# Reading a nanobody interface with an ATP-dependent zinc protease

The starting design is a 112-residue nanobody that lies against strands and a short helix of an ATP-dependent zinc protease from Alteromonadales, using both its CDR loops and its framework.

Target, possibly one domain of the protease: MTQKKIVGAVEWCDLPALFITDLNVRVDTGAATSSLHVDNIEEIEVDEELWISFDIHPDIYNVDKVVRSKAKVEGQKRVKSSTATREKRYVIVTPIIMDGVEWEIQLTLTDRSEMTYMMLLGREAMSGRFIVDPEHDFLLTSKD

Starting binder: EVQLVESGGGLVQAGGSLRLSCVASGIILDEDGTAWYRQPPGNERDWVATIGPGKKYEADSVKGRFTVSRDNAKNTLYLQMNSLEPEDTATYYCWDLDNVIWGQGTLVTVSS

Co-folded model of the target and the binder:
Amino acid sequence: MTQKKIVGAVEWCDLPALFITDLNVRVDTGAATSSLHVDNIEEIEVDEELWISFDIHPDIYNVDKVVRSKAKVEGQKRVKSSTATREKRYVIVTPIIMDGVEWEIQLTLTDRSEMTYMMLLGREAMSGRFIVDPEHDFLLTSKD
Amino acid sequence: EVQLVESGGGLVQAGGSLRLSCVASGIILDEDGTAWYRQPPGNERDWVATIGPGKKYEADSVKGRFTVSRDNAKNTLYLQMNSLEPEDTATYYCWDLDNVIWGQGTLVTVSS
């Protein structure tokens, strides 16, 4: 039996294949899949496969910090918004690290400029791993 | 023209060690991120290790056995592989933020 760890409403993560460290992630039990806010998505070709490049703003307090990353497209999905706008969203699969534990998650790339946190951790990523305590932040990490 | 050239692969018995090298030309290896991937026979490429801004990361499947490092003077990325297991058999590739082409890779075969 696997003992689930307790996480707060916000935690730290790393996305090492996207070259992002020390990213705040909002734990979101209302979302089926995880999402990451990105800008400037461009389709590119790597070895005749569809990839995308995109900009990530990992530090909301340092707007000049931008990381441009690339990932293979694993899926696309149509997203309905409250404004009835249709958006094409790319899905990637990438390792996440939280509290020194690494696993693969599905990550939908989205334009969510009104959010405080660039990344939301959804139920797919949490399944079998976490129980959420919404009264606290940063329960999982042991960082100083 | 950016070129990443992997070397150091070979046949090794389980428990053995190898050191892979990746020499870059046309770019200076980005201190913010260079990575190793591997592609097992008949499977997709998987992330293995990243050396990035101020930190190193290894996949849990290789943590404690593989160590990523970089020699900036030689513009070279390394992967030290110890305690090799048959499941580590794959073609190993390096990857950088600026490249859009995979190189030839270097084949590692671990016999049981």

Numbering runs sequentially along each chain and follows no antibody scheme. All structures and binding effects here are predictions, not laboratory findings.

Binder A35, T50 and L97 gather around target F19, while binder W47, T50 and Y57 cover target P16. In CDR2, binder K55 forms a salt bridge with target D22. The CDR3 backbone hydrogen-bonds to target K70, and binder W95 and W102 rest against target W51. Each design below makes swaps in the incumbent, the best binder so far.

1. Problem: Binder Y57 lies against target D14, P16 and I97, while binder E58 has no lasting contact. Should we expect Y57F and E58Y to boost binding? Solution: Yes, a boost is predicted, and this design becomes the incumbent. F57 keeps those partners and adds target T21, while Y58 makes no regular contact. Shedding either the hydroxyl or the negative charge could explain the gain.

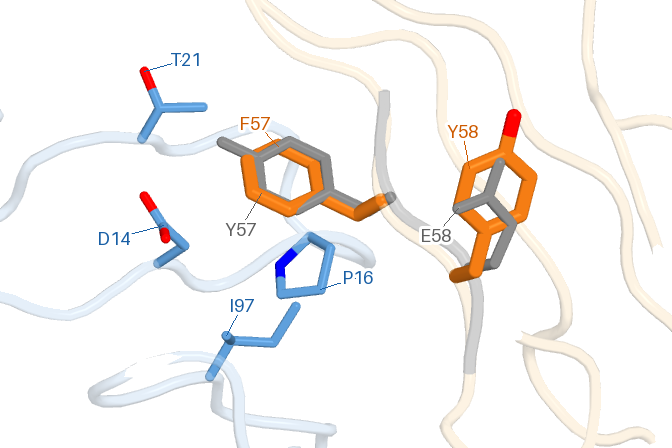
Y57F and E58Y, with old side chains gray, new ones orange, and target D14, P16, T21 and I97 blue. Only one of the repeated predictions is pictured each time, with dashes for its possible hydrogen bonds; the text follows the consensus of the predictions, so the two can differ.

2. Problem: Binder F57 touches target D14, P16, T21 and I97. Will the target be bound less tightly after F57L? Solution: No, more tightly in the model, so the swap is kept. L57 gives up only target T21, while binder K55 settles against target D14 and T21, and binder V100 meets target K70. A smaller hydrophobic side chain may cover this patch while leaving room for the lysine.

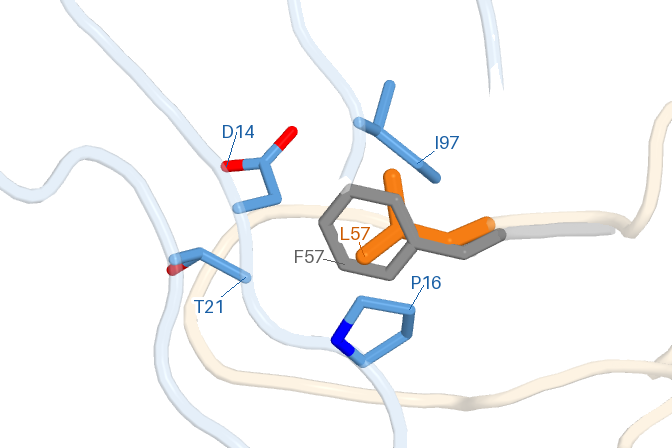
F57L beside target D14, P16, T21 and I97.

3. Problem: Binder G52, in CDR2, just grazes target T21. Relative to the incumbent, would G52R be expected to raise or lower binding? Solution: Lower it sharply, most likely, so the incumbent stays. R52 hydrogen-bonds to target T21 and the backbone of target F19, but binder P53 loses its backbone bond to T21. The long side chain probably unseats the loop.

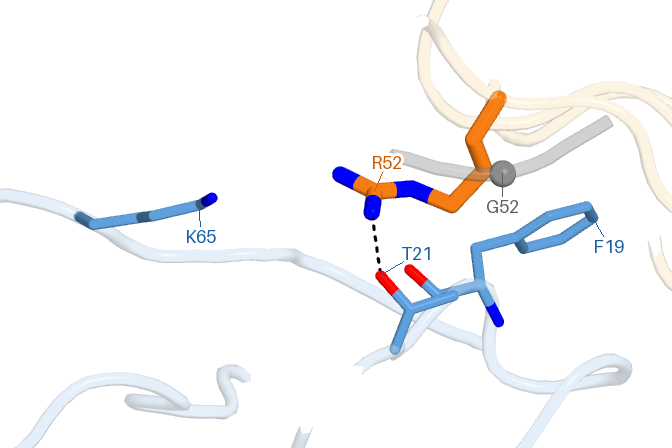
G52R with target F19, T21 and K65.

4. Problem: Binder D32 and G33, in CDR1, brush target F19, and binder G52 skims target T21. Should we expect D32Y, G33I and G52H to boost binding? Solution: No, expect a steep decline, and the swaps are dropped. I33 and H52 both meet target F19, H52 also meets T21, and Y32 finds no stable partner. Binder P53 again loses its bond, which suggests crowding, though no single swap can be blamed.

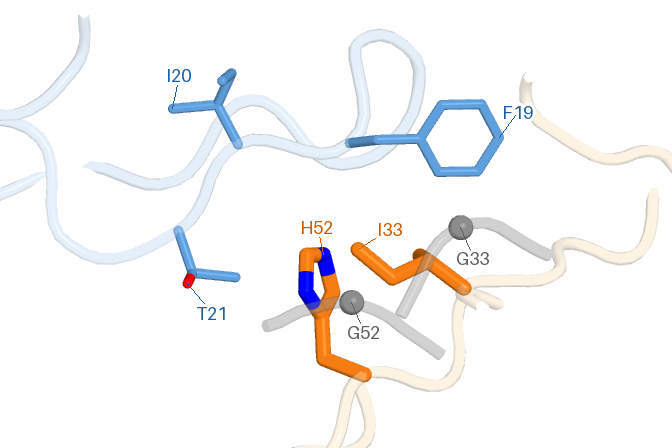
G52H and G33I near target F19, I20 and T21.

5. Problem: Binder G52 has no side chain and only faint contact with target T21. Will the target be bound less tightly after G52Q? Solution: Yes, far less tightly by prediction, so glycine stays. Q52 bonds to the backbone of target F19, yet the bond from binder P53 to target T21 disappears again. Since neutral glutamine fares as poorly as arginine, bulk or backbone shape is a likelier cause than charge.

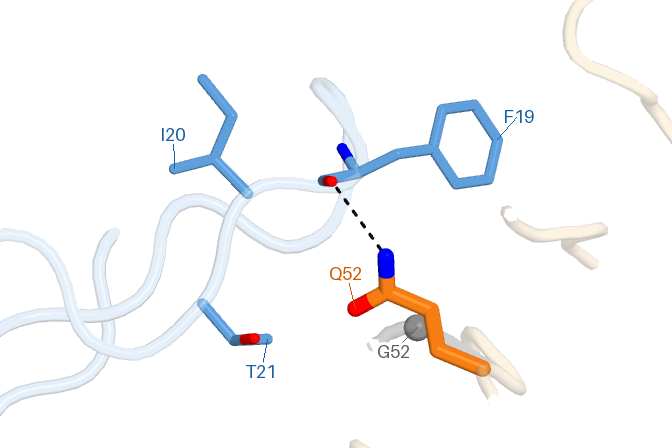
G52Q near target F19, I20 and T21.

6. Problem: Binder T50 touches target P16 and F19 and bonds to the P16 backbone. Binder Y58 and D98 graze target I97 and K70, respectively. Would T50W, Y58W and D98G raise or lower predicted binding? Solution: Lower it greatly, and the incumbent stands. The model cannot place this binder reliably, so contacts offer no explanation. Tryptophan may be too large for the threonine's site, but that swap is not isolated.

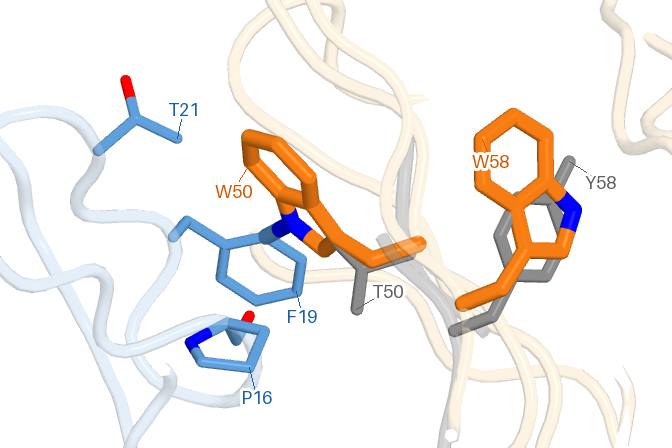
T50W and Y58W with target P16, F19 and T21.

7. Problem: Binder G33 brushes target F19, binder L97 leans on F19 and bonds through its backbone to target K70, and binder V100 touches K70. Should we expect G33F, L97N and V100I to boost binding? Solution: No, expect a decline, so none is kept. F33 reaches target F19 and T21, and N97 adds a bond to the backbone of target R68, but I100 makes only glancing contacts. Losing the backbone bond of binder P53 may outweigh the additions.

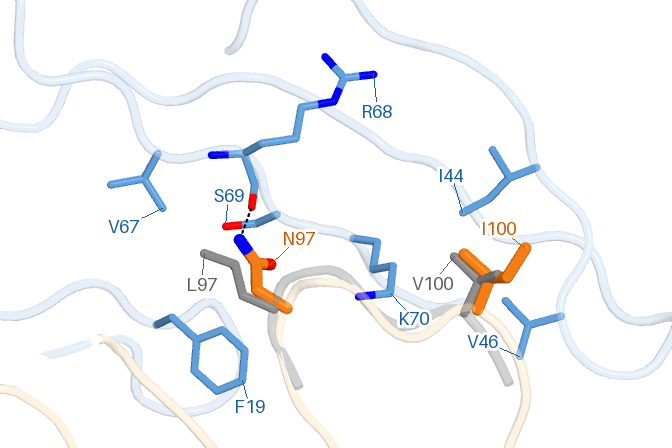
L97N and V100I with target F19, V46, R68 and K70.

8. Problem: Binder V100, in CDR3, rests against target K70. Will the target be bound less tightly after V100L? Solution: Yes, much less tightly in the model, so valine stays. L100 reaches target I44, V46 and W51 as well as K70, but binder W102 loses its hold on target W51. Leucine seems to displace an aromatic contact worth more than those it adds.

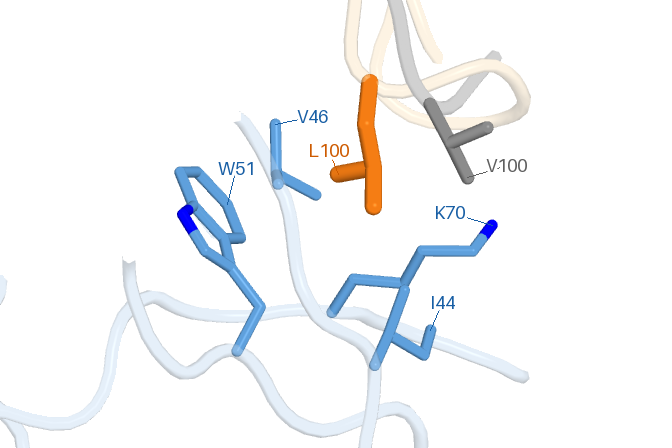
V100L among target I44, V46, W51 and K70.

9. Problem: Binder T34 skims target F19, the backbone of binder P53 bonds to target T21, and binder L57 covers target D14, P16 and I97. Would T34L, P53G and L57F be expected to raise or lower binding? Solution: Lower it, most likely, leaving the incumbent in place. L34 stays marginal and G53 loses the bond. F57 regains target T21 as binder K55 lets go of target D14 and T21, which fits the idea that the ring crowds the lysine.

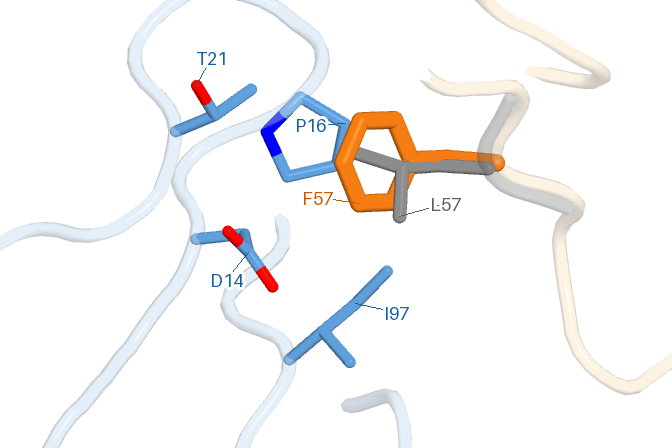
L57F beside target D14, P16, T21 and I97.

10. Problem: Binder K55 forms salt bridges with target D14 and D22 and lies along target T21. Should we expect K55R to boost binding? Solution: No, expect little change, and lysine stays. R55 keeps both bridges and the T21 contact, though it approaches the like charge of target K143. Either positive side chain appears to suit this acidic pair.

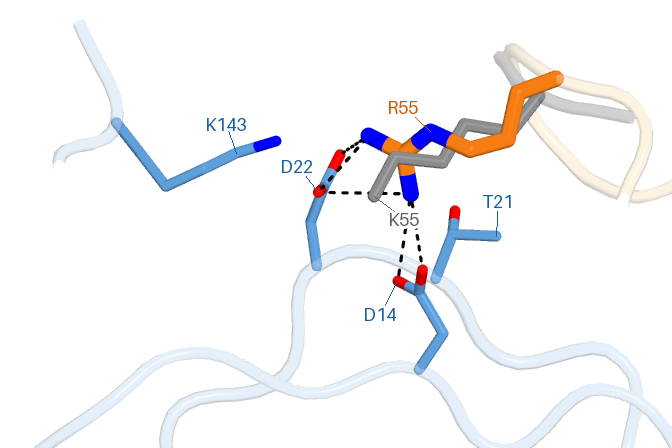
K55R with target D14, T21, D22 and K143.

11. Problem: Binder Y58 and A59 lightly touch target I97 and E102, respectively, while binder L97 meets target F19 and bonds to K70. Will the target be bound less tightly after Y58F, A59R and L97R? Solution: No, more tightly by prediction, and all three enter the incumbent. R97 keeps leucine's contacts and adds target R68, while F58 and R59 remain peripheral. The reach of R97 may help, as may the charge of R59 near acidic target E102.

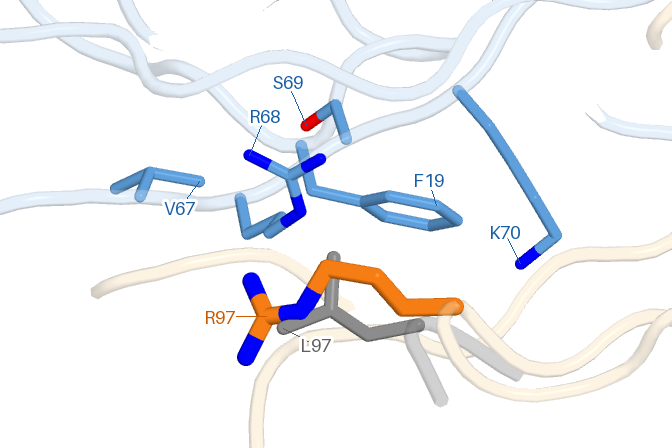
L97R with target F19, R68, S69 and K70.

12. Problem: The backbones of binder P53 and N99 bond to target T21 and K70, respectively, and binder R59 grazes target E102. Would P53H, R59I and N99E raise or lower predicted binding? Solution: Lower it, so they are discarded. H53 touches target T21 and bonds to the backbone of target F19, and I59 meets target E102, but E99 loses K70. The two missing backbone bonds could account for the decline.

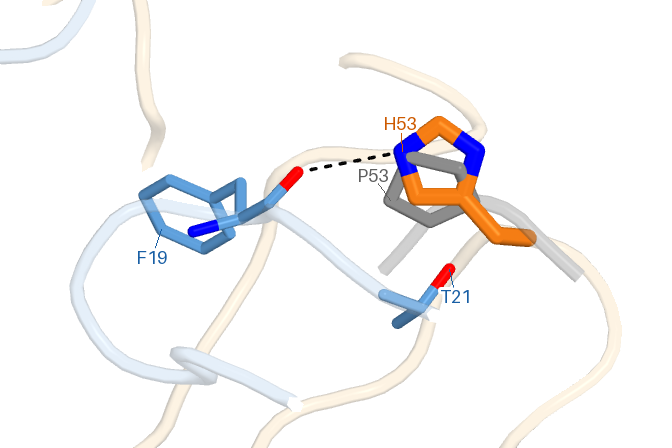
P53H beside target F19 and T21.

13. Problem: Binder P53 bonds to target T21, binder K55 pairs with target D14 and D22, and binder R59 skims target E102. Should we expect P53M, K55F and R59M to boost binding? Solution: No, expect a large decline, and the incumbent holds. M53 has no lasting partner, F55 retains only target T21, and M59 stays marginal. Losing the salt bridges is a plausible cause, though the swaps are not separated.

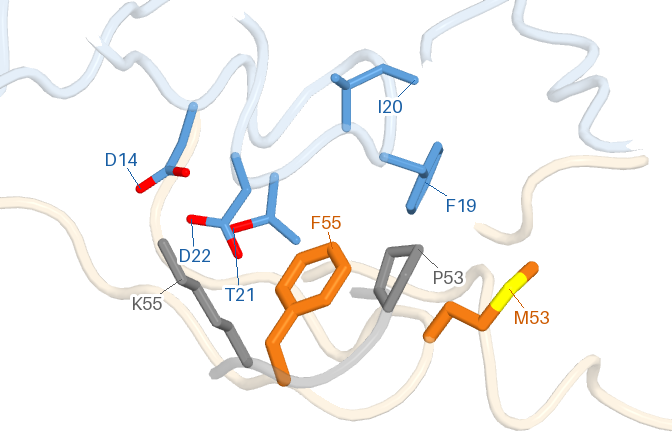
K55F and P53M with target D14, F19, T21 and D22.

14. Problem: Binder P53 bonds to target T21, and binder D96 brushes target K70. Will the target be bound less tightly after P53L and D96S? Solution: No, about equally tightly in the model, so the incumbent is unchanged. L53 trades the bond for packing against target I20 and T21, and the S96 backbone bonds to target K70. These gains may offset the losses, which include the contact of binder R97 with target R68.

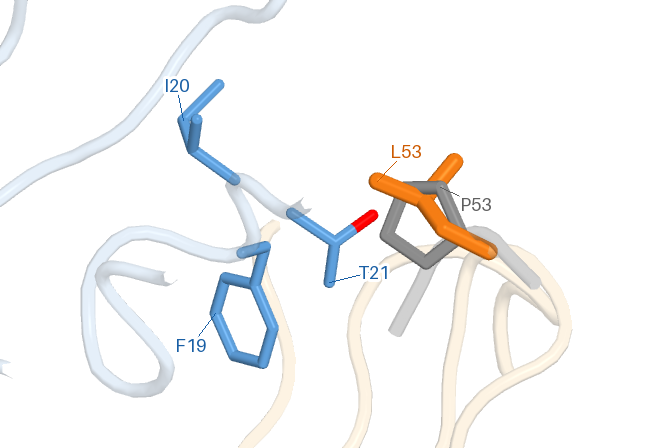
P53L near target F19, I20 and T21.

15. Problem: Binder G33 and I51 scarcely reach target F19, and binder R59 only grazes target E102. Would G33K, I51L and R59Y be expected to raise or lower binding? Solution: Lower it substantially, most likely, so none carries forward. K33 and L51 gain no contacts. Y59 presses on target E102, while binder D60 loses a hydrogen bond to E102 and binder K63 loses one to target G100. The ring may disturb this framework edge.

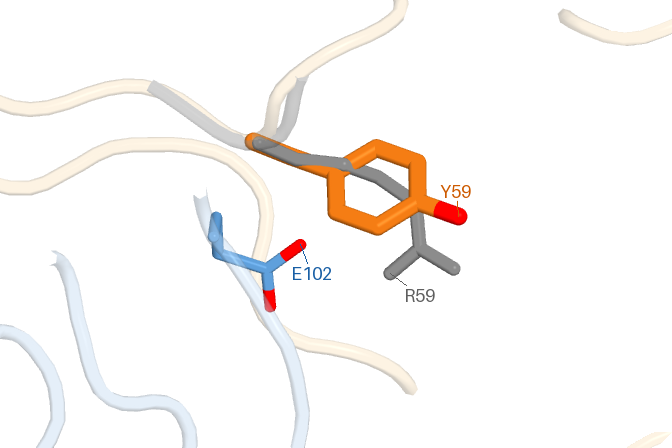
R59Y beside target E102.

16. Problem: Binder F58 brushes target I97, and the backbone of binder N99 bonds to target K70. Should we expect F58L and N99P to boost binding? Solution: No, expect a decline, and both are dropped. Neither new residue holds a contact with the target. Proline restricts the backbone and lacks an amide hydrogen, so it may spoil the way CDR3 meets K70.

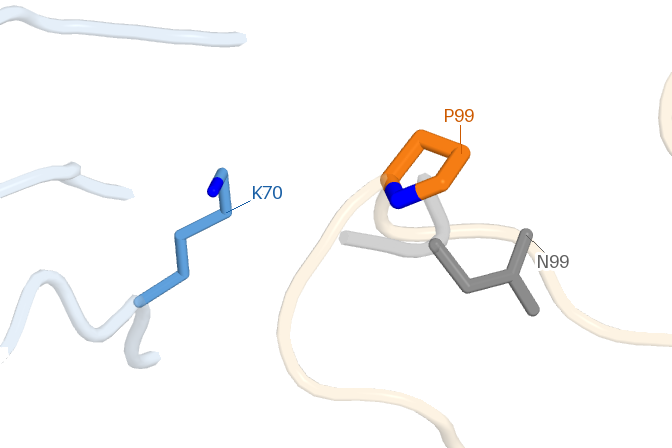
N99P beside target K70.

17. Problem: Binder K55 bridges target D14 and D22, while binder R97 contacts target F19, R68 and K70. Will the target be bound less tightly after K55V and R97Y? Solution: Yes, far less tightly by prediction, so the incumbent remains. No dependable bound arrangement emerges, leaving the new contacts unknown. Valine cannot form salt bridges, a likely cost, but the tyrosine may also contribute.

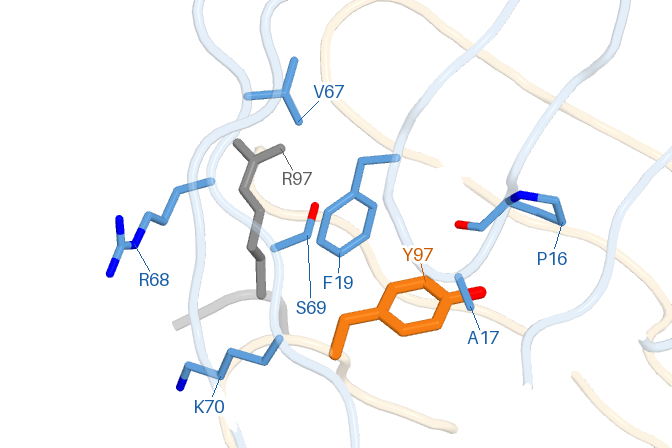
R97Y with target F19, R68, S69 and K70.

18. Problem: Binder I51 skims target F19, binder P53 bonds to target T21, and binder R97 contacts target F19, R68 and K70. Would I51M, P53S and R97M raise or lower predicted binding? Solution: Lower it, and the swaps are set aside. M51 has no stable contact, S53 loses the bond, and M97 shifts from target R68 to S69 and K70. A backbone bond to target K70 also passes from binder N99 to D98, suggesting that both loops sit differently.

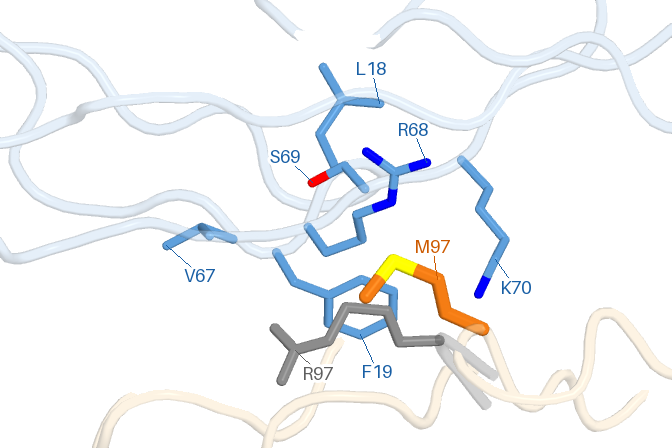
R97M with target F19, R68, S69 and K70.

The best binder is design 11, which carries Y57L, E58F, A59R and L97R relative to the start. It is predicted to bind far better than the starting design, and its interface is modelled with confidence.

Final binder: EVQLVESGGGLVQAGGSLRLSCVASGIILDEDGTAWYRQPPGNERDWVATIGPGKKLFRDSVKGRFTVSRDNAKNTLYLQMNSLEPEDTATYYCWDRDNVIWGQGTLVTVSS

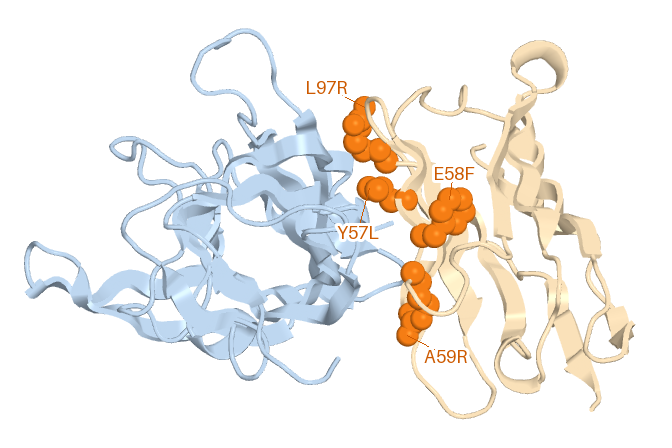
The final complex, with the target pale blue, the binder pale orange, and side chains that differ from the start as orange spheres.

Against this target, the predictions favor a positive side chain at binder position 55, facing target D14 and D22, and a compact hydrophobic one at 57, over target P16 and I97. Single swaps support lysine or arginine at 55, leucine over phenylalanine at 57, glycine at 52 and valine over leucine at 100. Arginine at binder position 97, spanning target F19 and R68, is favored as part of a set with binder F58 and R59.

The rest of the modelled interface relies on small binder residues A35 and T50 at target F19, aromatic binder W47 at target P16 and P95, and binder W95 and W102 at target W51. Hydrogen bonds tie the CDR2 backbone to target T21, the CDR3 backbone to target K70, and binder D60 and K63 to target E102 and G100. Leucine at binder position 53 appears tolerable alongside D96S.

The predictions argue against long side chains at binder position 52 and, less directly because those swaps come in groups, against bulk at 33 or 50, an uncharged residue at 55 and proline at 99. They favor added contacts only where the existing packing and backbone bonds largely survive.